# Side-chain choices in a minibinder against an acyl carrier protein

The surface covered on this actinomycete acyl carrier protein is mostly helical. It presents a nonpolar patch of methionine, leucine, valine, alanine and isoleucine side chains, bordered by acidic residues and arginines. The binder is a helical miniprotein of 91 residues. All structures and effects on binding described here come from calculation, not experiment.

Target sequence: MLSGQGNAAVTEGKRDRVREIVLELAELDDGALDETSRFVEDCGIDSMTLVEIVAAVEREYALVFEEDQIRRMVNLAALREVFAEALARR

Starting binder: SDDERRRRKRRRVQAVFRNILRVGRRNKDADDDDEIEEVLDEAGPISKEDQRKIIQAVRQLRRVANETNDLPSIWREAKELRKVLEEAIPD

Predicted starting complex, target first:
């Protein structure tokens, strides 16, 4: 119970920070980014900005994303999923 | 301390990396080498050899990003640029 609640709260804070990184680097208003909108096709985020976002998350959390995880980063929900996977493996 | 020095260097490298990526977005043509050089001048003394390596890495990243939308391929080149910056930028 305690570890589950603690993990959920810590994970939610980190998911919030990941969203903040995307908003900041993509220069999006808060309402322009929901979980399922595709970064490129729907939000207009270009590949170089996505690379910048990935680099920022890697550096902030000392993570290394694998190629299959990078390929999955098509929207915020997927980014949060691969982020959680990388954190668990760290 | 050594930990503080490493943190400061990581922040500097990330800032330079971000600035270089932003320059590349504005100008897909060749003239942005001058702007890259300006960013590098602000990062501290960097050898001529390391400046050439950085510019070459930026050109390769842009080339790949213009040829494909495959994010993993573009990311591999971006990691190379970041590595070259980490090696070139003084503590």
């Amino acid at each position: 119970m305690l570890s589950g609640q603690g993990n959920a709260a810590v994970t939610e804070g980190k998911r919030d920070r990941v969203r903040e990184i995307v908003l900041e680097l993509a220069e999006l208003d808060d309402g322009a980014l929901d979980e399922t909108s595709r970064f490129v096709e729907d939000c207009g985020i270009d590949s170089m900005t996505l690379v910048e976002i990935v680099a920022a998350v890697e550096r902030e959390y000392a993570l290394v994303f694998e190629e299959d995880q990078i390929r999955r980063m098509v929207n915020l929900a997927a980014l949060r999923e691969v982020f959680a996977e990388a954190l668990a493996r760290r | 301390s050594d930990d503080e020095r490493r943190r400061r260097k990581r922040r500097r490298v990330q800032a330079v990396f971000r600035n270089i990526l932003r320059v590349g977005r504005r100008n897909k043509d060749a003239d942005d080498d001058d702007e890259i050089e300006e960013v590098l001048d602000e990062a501290g003394p960097i050898s001529k050899e390391d400046q050439r390596k950085i510019i070459q890495a930026v050109r390769q990243l842009r080339r790949v990003a213009n040829e494909t939308n495959d994010l993993p391929s573009i990311w591999r080149e971006a990691k190379e640029l970041r590595k070259v910056l980490e090696e070139a930028i003084p503590d």

At the start, binder helix 1 directs Arg18, Arg22 and Arg25 toward an acidic border formed by target Glu27, Asp46 and Glu52. Binder helix 3 covers target Met48. Binder helix 4 lays Leu71, Ile74, Trp75 and Ala78 across the nonpolar patch, with salt bridges on either side.

Each candidate is made from the running best, initially this design, and compared with it. Mutations come in pairs, so explanations of their separate roles are inferences. All mutations are in the binder, as are all residues not marked as the target's.

## L21V + R22N

This pair is predicted to impair binding. In helix 1, Leu21 lies against target Glu52, whereas Val21 meets target Met48. Arg22 forms salt bridges to target Glu27 and Glu52 and a hydrogen bond to the backbone of target Leu25, but Asn22 only grazes that Glu52. A short, neutral amide probably serves this acidic border poorly.

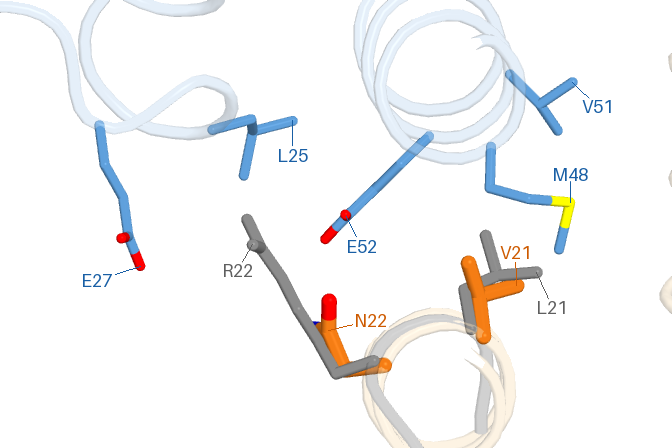
L21V + R22N, with old side chains in gray, new ones in orange, and target Leu25, Glu27, Met48, Val51 and Glu52 in blue. These views use one predicted model apiece and draw its polar contacts as dashes; the text counts only contacts that most of the models share.

## A65L + A78D

The calculation strongly disfavors this candidate. Beforehand, Ala65 in helix 3 touches target Met48, and Ala78 in helix 4 touches target Val51. The mutant cannot be placed reliably on the target, so its contacts are unknown. Crowding by leucine and burial of the aspartate's charge are both plausible causes.

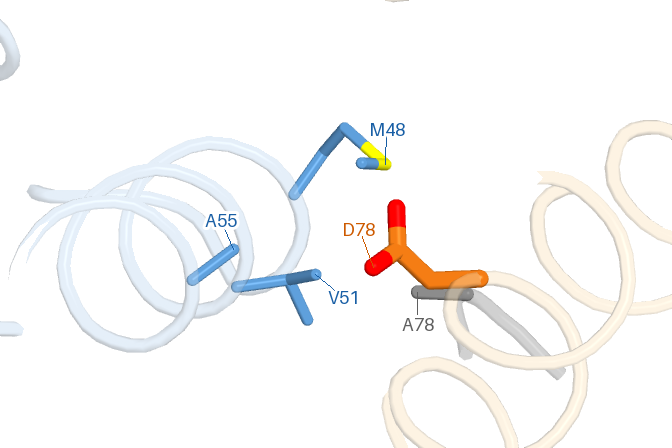
A78D with target Met48, Val51 and Ala55.

## Q14R + P72A

These mutations are expected to reduce affinity. Pro72 in helix 4 nestles among target Glu67, Ile70 and Arg71, and the smaller alanine reaches only the arginine. Gln14 in helix 1 merely skims the surface, while Arg14 rests against target Arg59. Lost packing or the pairing of positive side chains could be responsible.

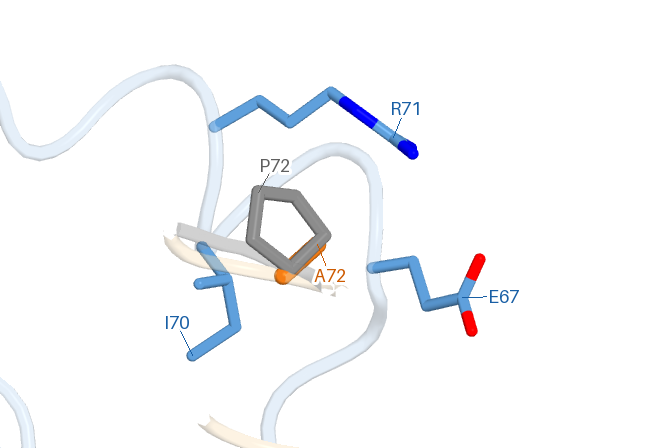
P72A beside target Glu67, Ile70 and Arg71.

## L21F + L61F

Introducing these phenylalanines is predicted to impair binding severely. Phe21 keeps the leucine's contact with target Glu52 and adds target Met48 and Val51, while position 61 in helix 3 stays against that methionine. Elsewhere, Arg22 and Arg82 lose their salt bridges to target Glu52 and Glu58, respectively, and Arg25 loses its hydrogen bond to target Thr49. The rings may fit only at the expense of surrounding polar contacts.

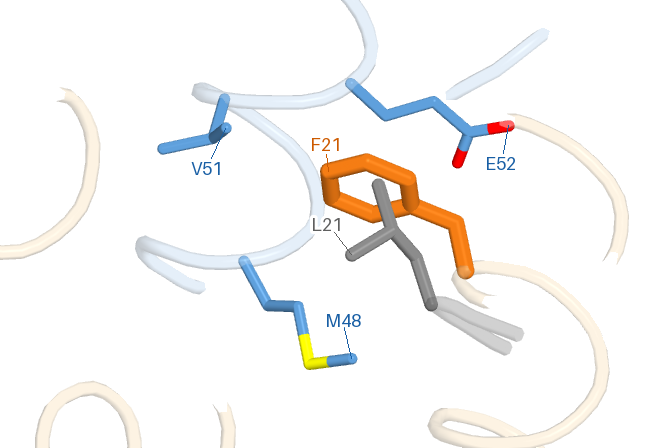
L21F with target Met48, Val51 and Glu52.

## Q14R + V16A

This helix 1 pair is disfavored by the calculation. Arg14 again replaces glancing contacts with one against target Arg59, and Arg18 loses its salt bridge to target Glu52. Position 16 makes no lasting target contact as either residue, so any effect there is presumably indirect.

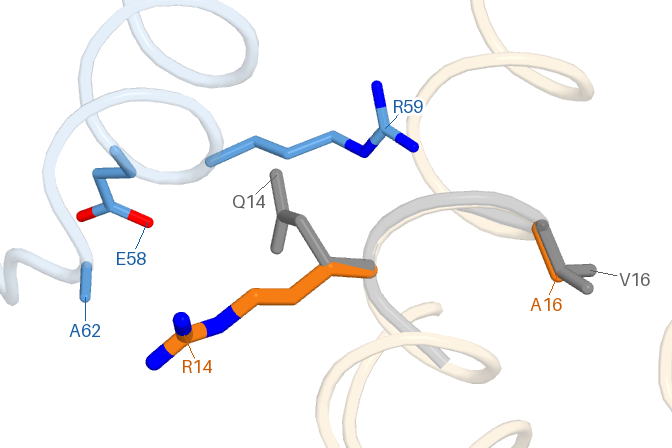
Q14R + V16A near target Glu58, Arg59 and Ala62, with the old binder overlaid on the new pose.

## R25D + L71K

Affinity is expected to fall sharply with this pair. Arg25 forms a salt bridge to target Asp46 and also contacts target Met48 and Thr49; Asp25 instead brings a negative charge near that aspartate. In helix 4, Leu71 touches target Leu50 and Ile70, but Lys71 retains only the former. Repulsion at the border and a charge on the nonpolar patch may both contribute.

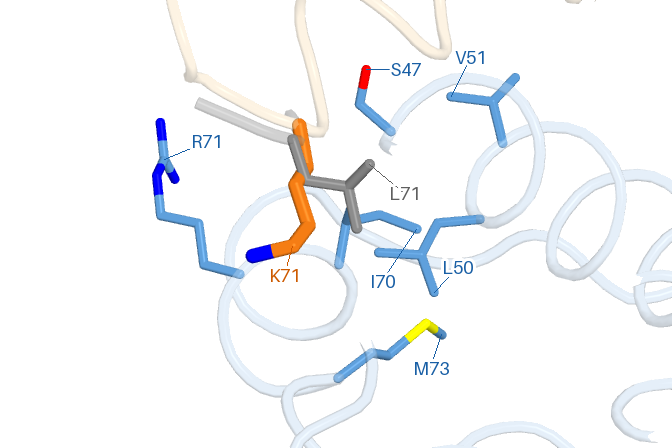
L71K with target Ser47, Leu50, Val51 and Ile70.

## W75A + E86Q

The calculation disfavors this combination. The broad ring of Trp75 spans target Val51, Val54, Ala55, Glu58 and Ile70, whereas alanine reaches only the isoleucine, probably leaving the patch poorly covered. Farther along helix 4, neutral Gln86 gives up the salt bridge from Glu86 to target Arg59.

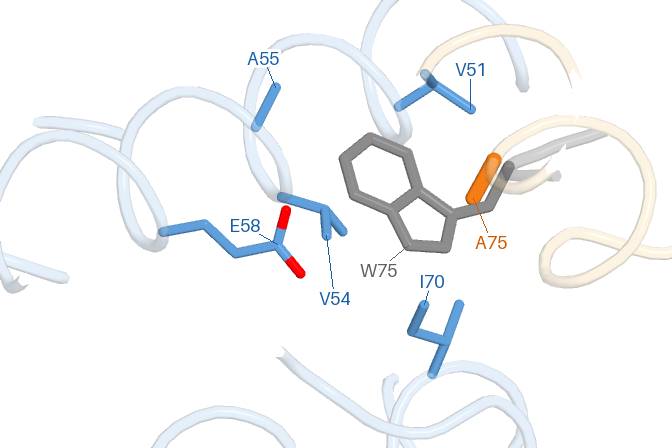
W75A opposite target Val51, Val54, Ala55, Glu58 and Ile70.

## R25S + P72V

Predicted binding is essentially unchanged, and the pair is not kept. Ser25 only brushes target Asp46 and Met48, losing the arginine's salt bridge and hydrogen bond. Val72 preserves the proline's contacts with target Glu67, Ile70 and Arg71, and the Asn69 backbone gains a hydrogen bond to target Ser47. Either Arg25 is dispensable or the other changes offset its loss.

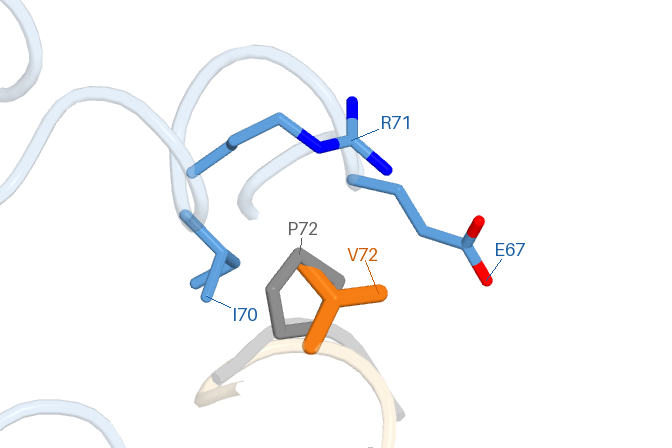
P72V beside target Glu67, Ile70 and Arg71.

## R25H + P72E

This candidate is expected to reduce affinity. His25 trades the salt bridge with target Asp46 for hydrogen bonds to target Asp46 and Glu52, while Arg18 and Arg22 lose their bridges to that glutamate. Unlike proline, Glu72 forms a salt bridge with target Arg71, but it also sits near target Glu67 and leaves target Ile70. Such mixed surroundings may suit a nonpolar residue better.

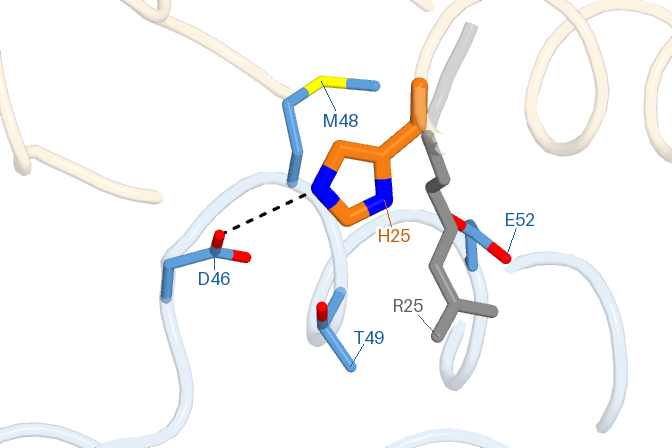
R25H near target Asp46, Met48, Thr49 and Glu52, with the old binder overlaid on the new pose.

## A65E + A78G

Replacing these alanines is predicted to impair binding. Glu65 still touches target Met48, but brings a charge to a nonpolar neighbor. Gly78 loses the contact with target Val51, and glycine also tends to destabilize helices. A new contact between Leu21 and target Met48 apparently does not compensate.

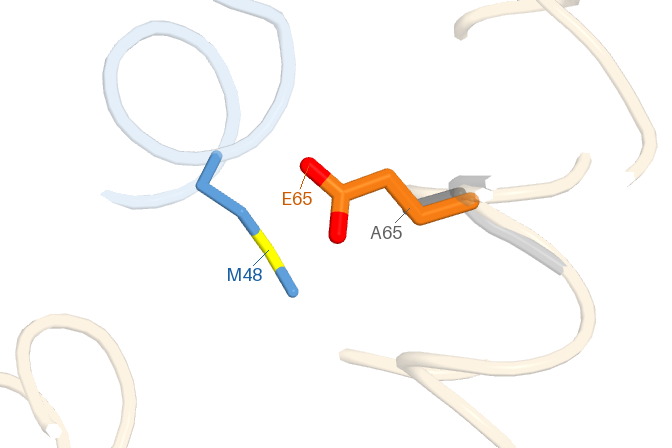
A65E next to target Met48.

## L21K + E86I

This pair is heavily disfavored by the calculation. Where leucine simply touches target Glu52, Lys21 forms a salt bridge, hydrogen-bonds to target Thr49 and meets target Met48. However, Arg22 loses its bridge to the same glutamate and Arg25 its bond to the same threonine, so lysine may merely take over its neighbors' partners. Ile86 drops the bridge to target Arg59, and Phe17 leaves target Ala55.

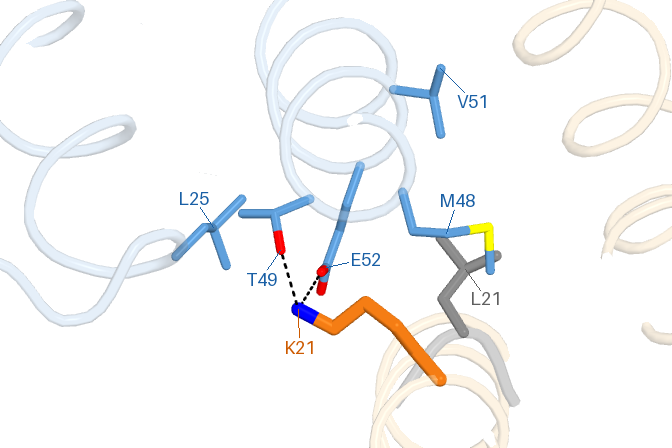
L21K among target Leu25, Met48, Thr49, Val51 and Glu52.

## F17Y + R22Q

Reduced affinity is expected from these helix 1 mutations. Tyr17 rests on target Ala55 as phenylalanine does, but Gln22 loses the arginine's salt bridges and scarcely reaches target Glu52. Arg18 also loses its bridge to that glutamate, and Leu21 its contact. As with R22N, removing positive charge at the acidic border is a plausible cost.

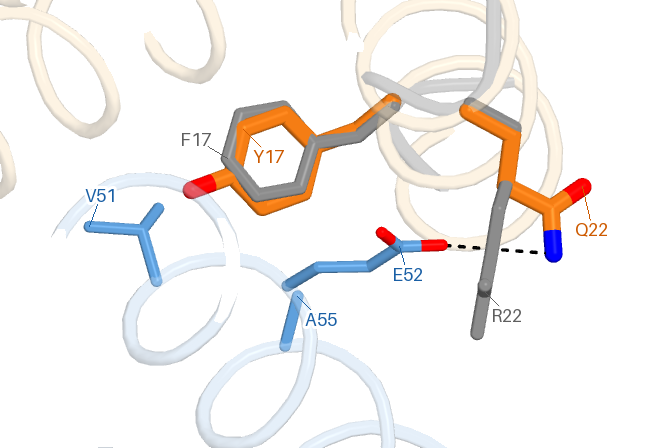
F17Y + R22Q near target Val51, Glu52 and Ala55, with the old binder overlaid on the new pose.

## R25K + W75V

Together these mutations are predicted to impair binding. Lys25 preserves the salt bridge to target Asp46 and the hydrogen bond to target Thr49, though not the contact with target Met48. Val75 reaches target Val51, Val54 and Ile70 but misses target Ala55 and Glu58. As with W75A, a smaller nonpolar group seems an incomplete substitute for tryptophan.

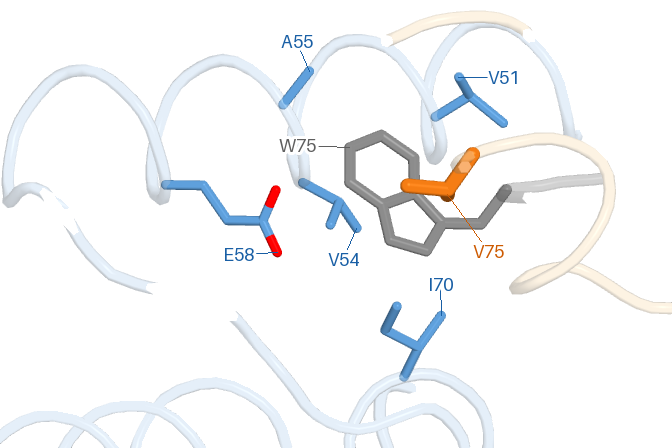
W75V opposite target Val51, Val54, Ala55, Glu58 and Ile70.

## L71E + E86R

This candidate is expected to reduce affinity greatly. Glu71 hydrogen-bonds to target Ser47 and stays against target Leu50, but loses the leucine's contact with target Ile70. Arg86 forfeits the salt bridge to target Arg59, and the binder shifts on the surface. With L71K, this suggests that position 71 tolerates neither charge well.

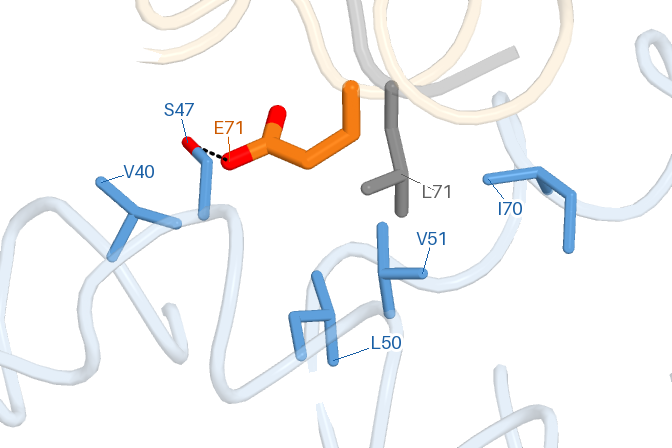
L71E with target Val40, Ser47, Leu50, Val51 and Ile70.

## A15D + R18Y

This pair is predicted to improve binding, and it becomes the running best. Ala15 in helix 1 has no stable target partner, whereas Asp15 forms a salt bridge with target Arg59. Position 18 gives up its contact with target Leu25 and its bridge to target Glu52, and the tyrosine lies over target Ala55, Ala56 and Arg59. The small alanines plausibly offer a flat bed for a ring.

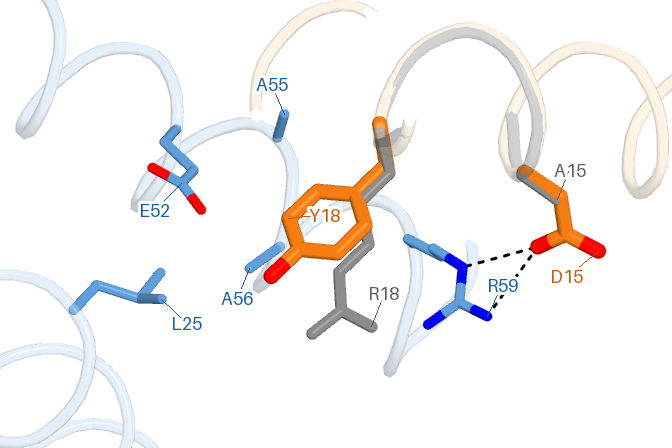
A15D + R18Y near target Leu25, Glu52, Ala55, Ala56 and Arg59, with the old binder overlaid on the new pose.

## Q14N + A78L

Against the new running best, the calculation strongly disfavors this pair. Asn14 loses the glutamine's faint contacts with target Glu58, Arg59 and Leu63. Leu78 presses against target Val51, which alanine now only grazes, while Leu21 loses that valine and Phe17 loses target Ala55. Extra bulk at position 78 may prop helix 1 away from the surface.

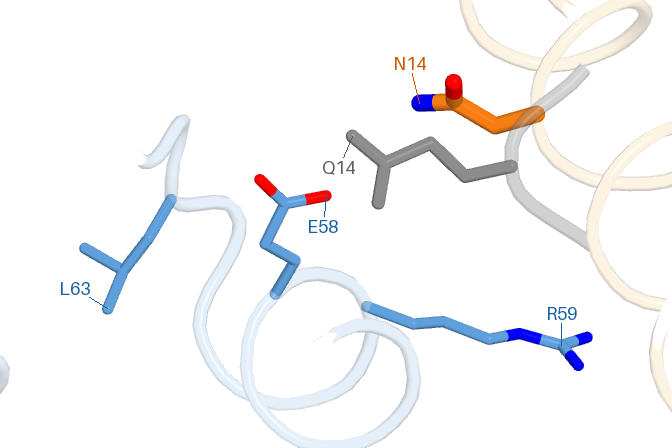
Q14N near target Glu58, Arg59 and Leu63.

## G24V + P72I

These mutations are expected to enhance affinity, and they join A15D + R18Y in the running best. Val24 in helix 1 reaches target Met48 where glycine makes no steady contact, and Leu21 and Lys28 also close around that methionine. Pro72 at this stage rests only on target Arg71, while Ile72 adds target Glu67 and Ile70. Fuller nonpolar packing at either site could explain the gain.

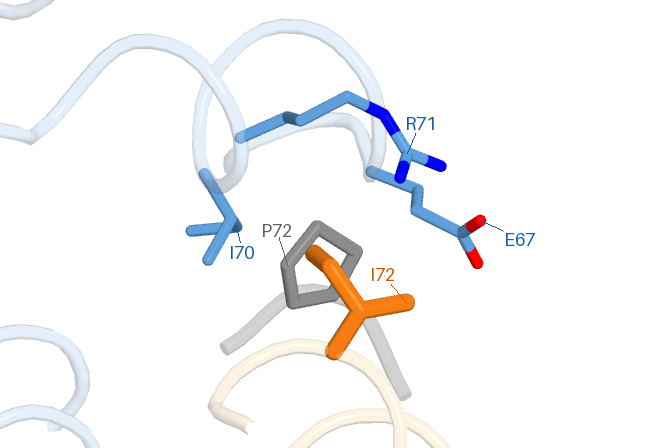
P72I beside target Glu67, Ile70 and Arg71.

## D15L + R25K

The calculation shows no clear preference here, so the running best stays. Leu15 replaces the salt bridge to target Arg59 with simple packing. Lys25 keeps the arginine's current contacts with target Met48 and Thr49 and its bridge to target Glu52, adding a hydrogen bond to the backbone of target Leu25. The charge at position 15 appears replaceable in this setting.

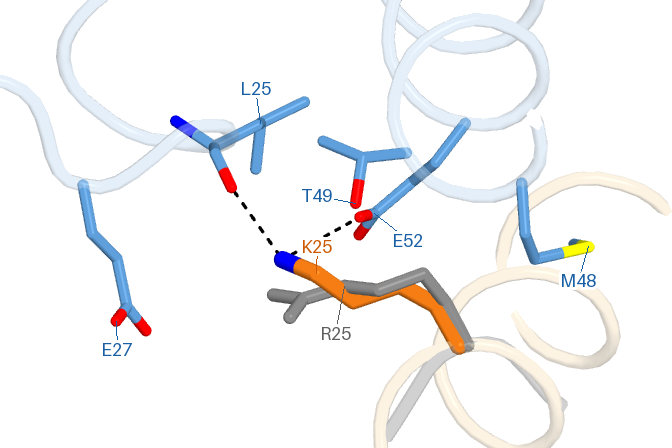
R25K among target Leu25, Glu27, Met48, Thr49 and Glu52.

## K28P + I72V

Expected affinity stays about level, and neither mutation is carried forward. In the loop after helix 1, Pro28 loses the lysine's salt bridge to target Asp46 and its contact with target Met48. Val72 keeps target Glu67 and Arg71 but no longer reaches target Ile70. The contacts do not explain why these losses cost so little.

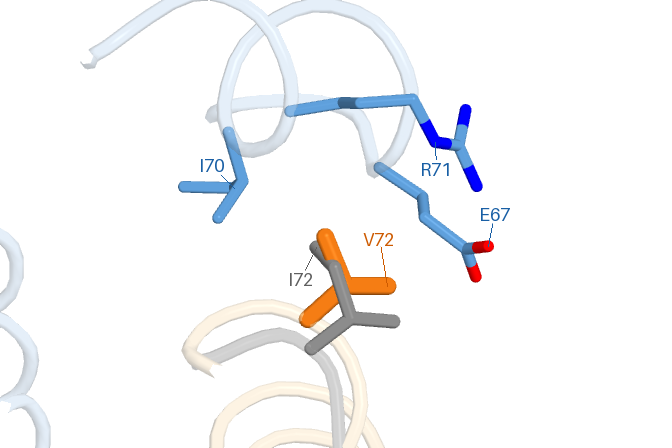
I72V beside target Glu67, Ile70 and Arg71.

## The design with A15D + R18Y + G24V + P72I

The overall best design carries these four mutations. It is predicted to bind far better than the start, and its interface is modelled with confidence.

Final binder: SDDERRRRKRRRVQDVFYNILRVVRRNKDADDDDEIEEVLDEAGPISKEDQRKIIQAVRQLRRVANETNDLISIWREAKELRKVLEEAIPD

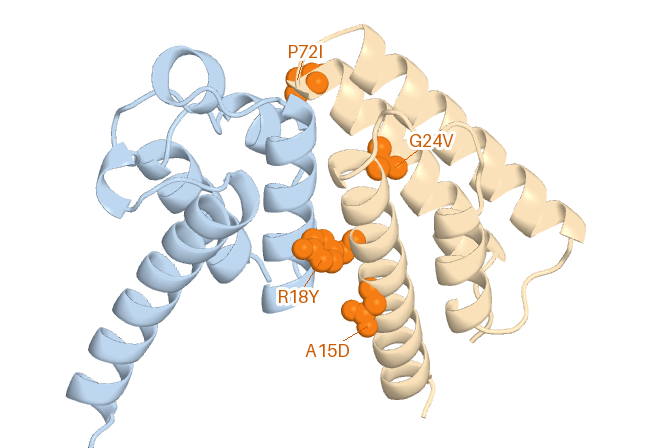
The whole final complex, with the target in pale blue, the binder in pale orange and the side chains from A15D + R18Y + G24V + P72I as orange spheres.

## What this target wants from a binder

The predictions favor close nonpolar cover of the central patch. In helix 4, this means a large aromatic at position 75 over target Val51, Val54 and Ile70, leucine at 71 against target Leu50, and a branched nonpolar residue at 72. Around target Met48, the favored design places Leu21, Val24, Leu61 and Ala65, while the rings of Phe17 and Tyr18 cover target Ala55.

At the border, the predictions generally favor complementary charge, with Arg22 near target Glu52 and retention of Glu86, which initially pairs with target Arg59. Positions 15, 25 and 28 appear more forgiving, since each loses a salt bridge in a candidate with little predicted change.

The calculation disfavors candidates that put charge at positions 21, 65, 71, 72 or 78, shrink Trp75, or set an acid beside target Asp46. It also disfavors those that add bulk at 21, 61, 65 or 78. Because these preferences come from paired mutations, they support the overall pattern more firmly than any single substitution.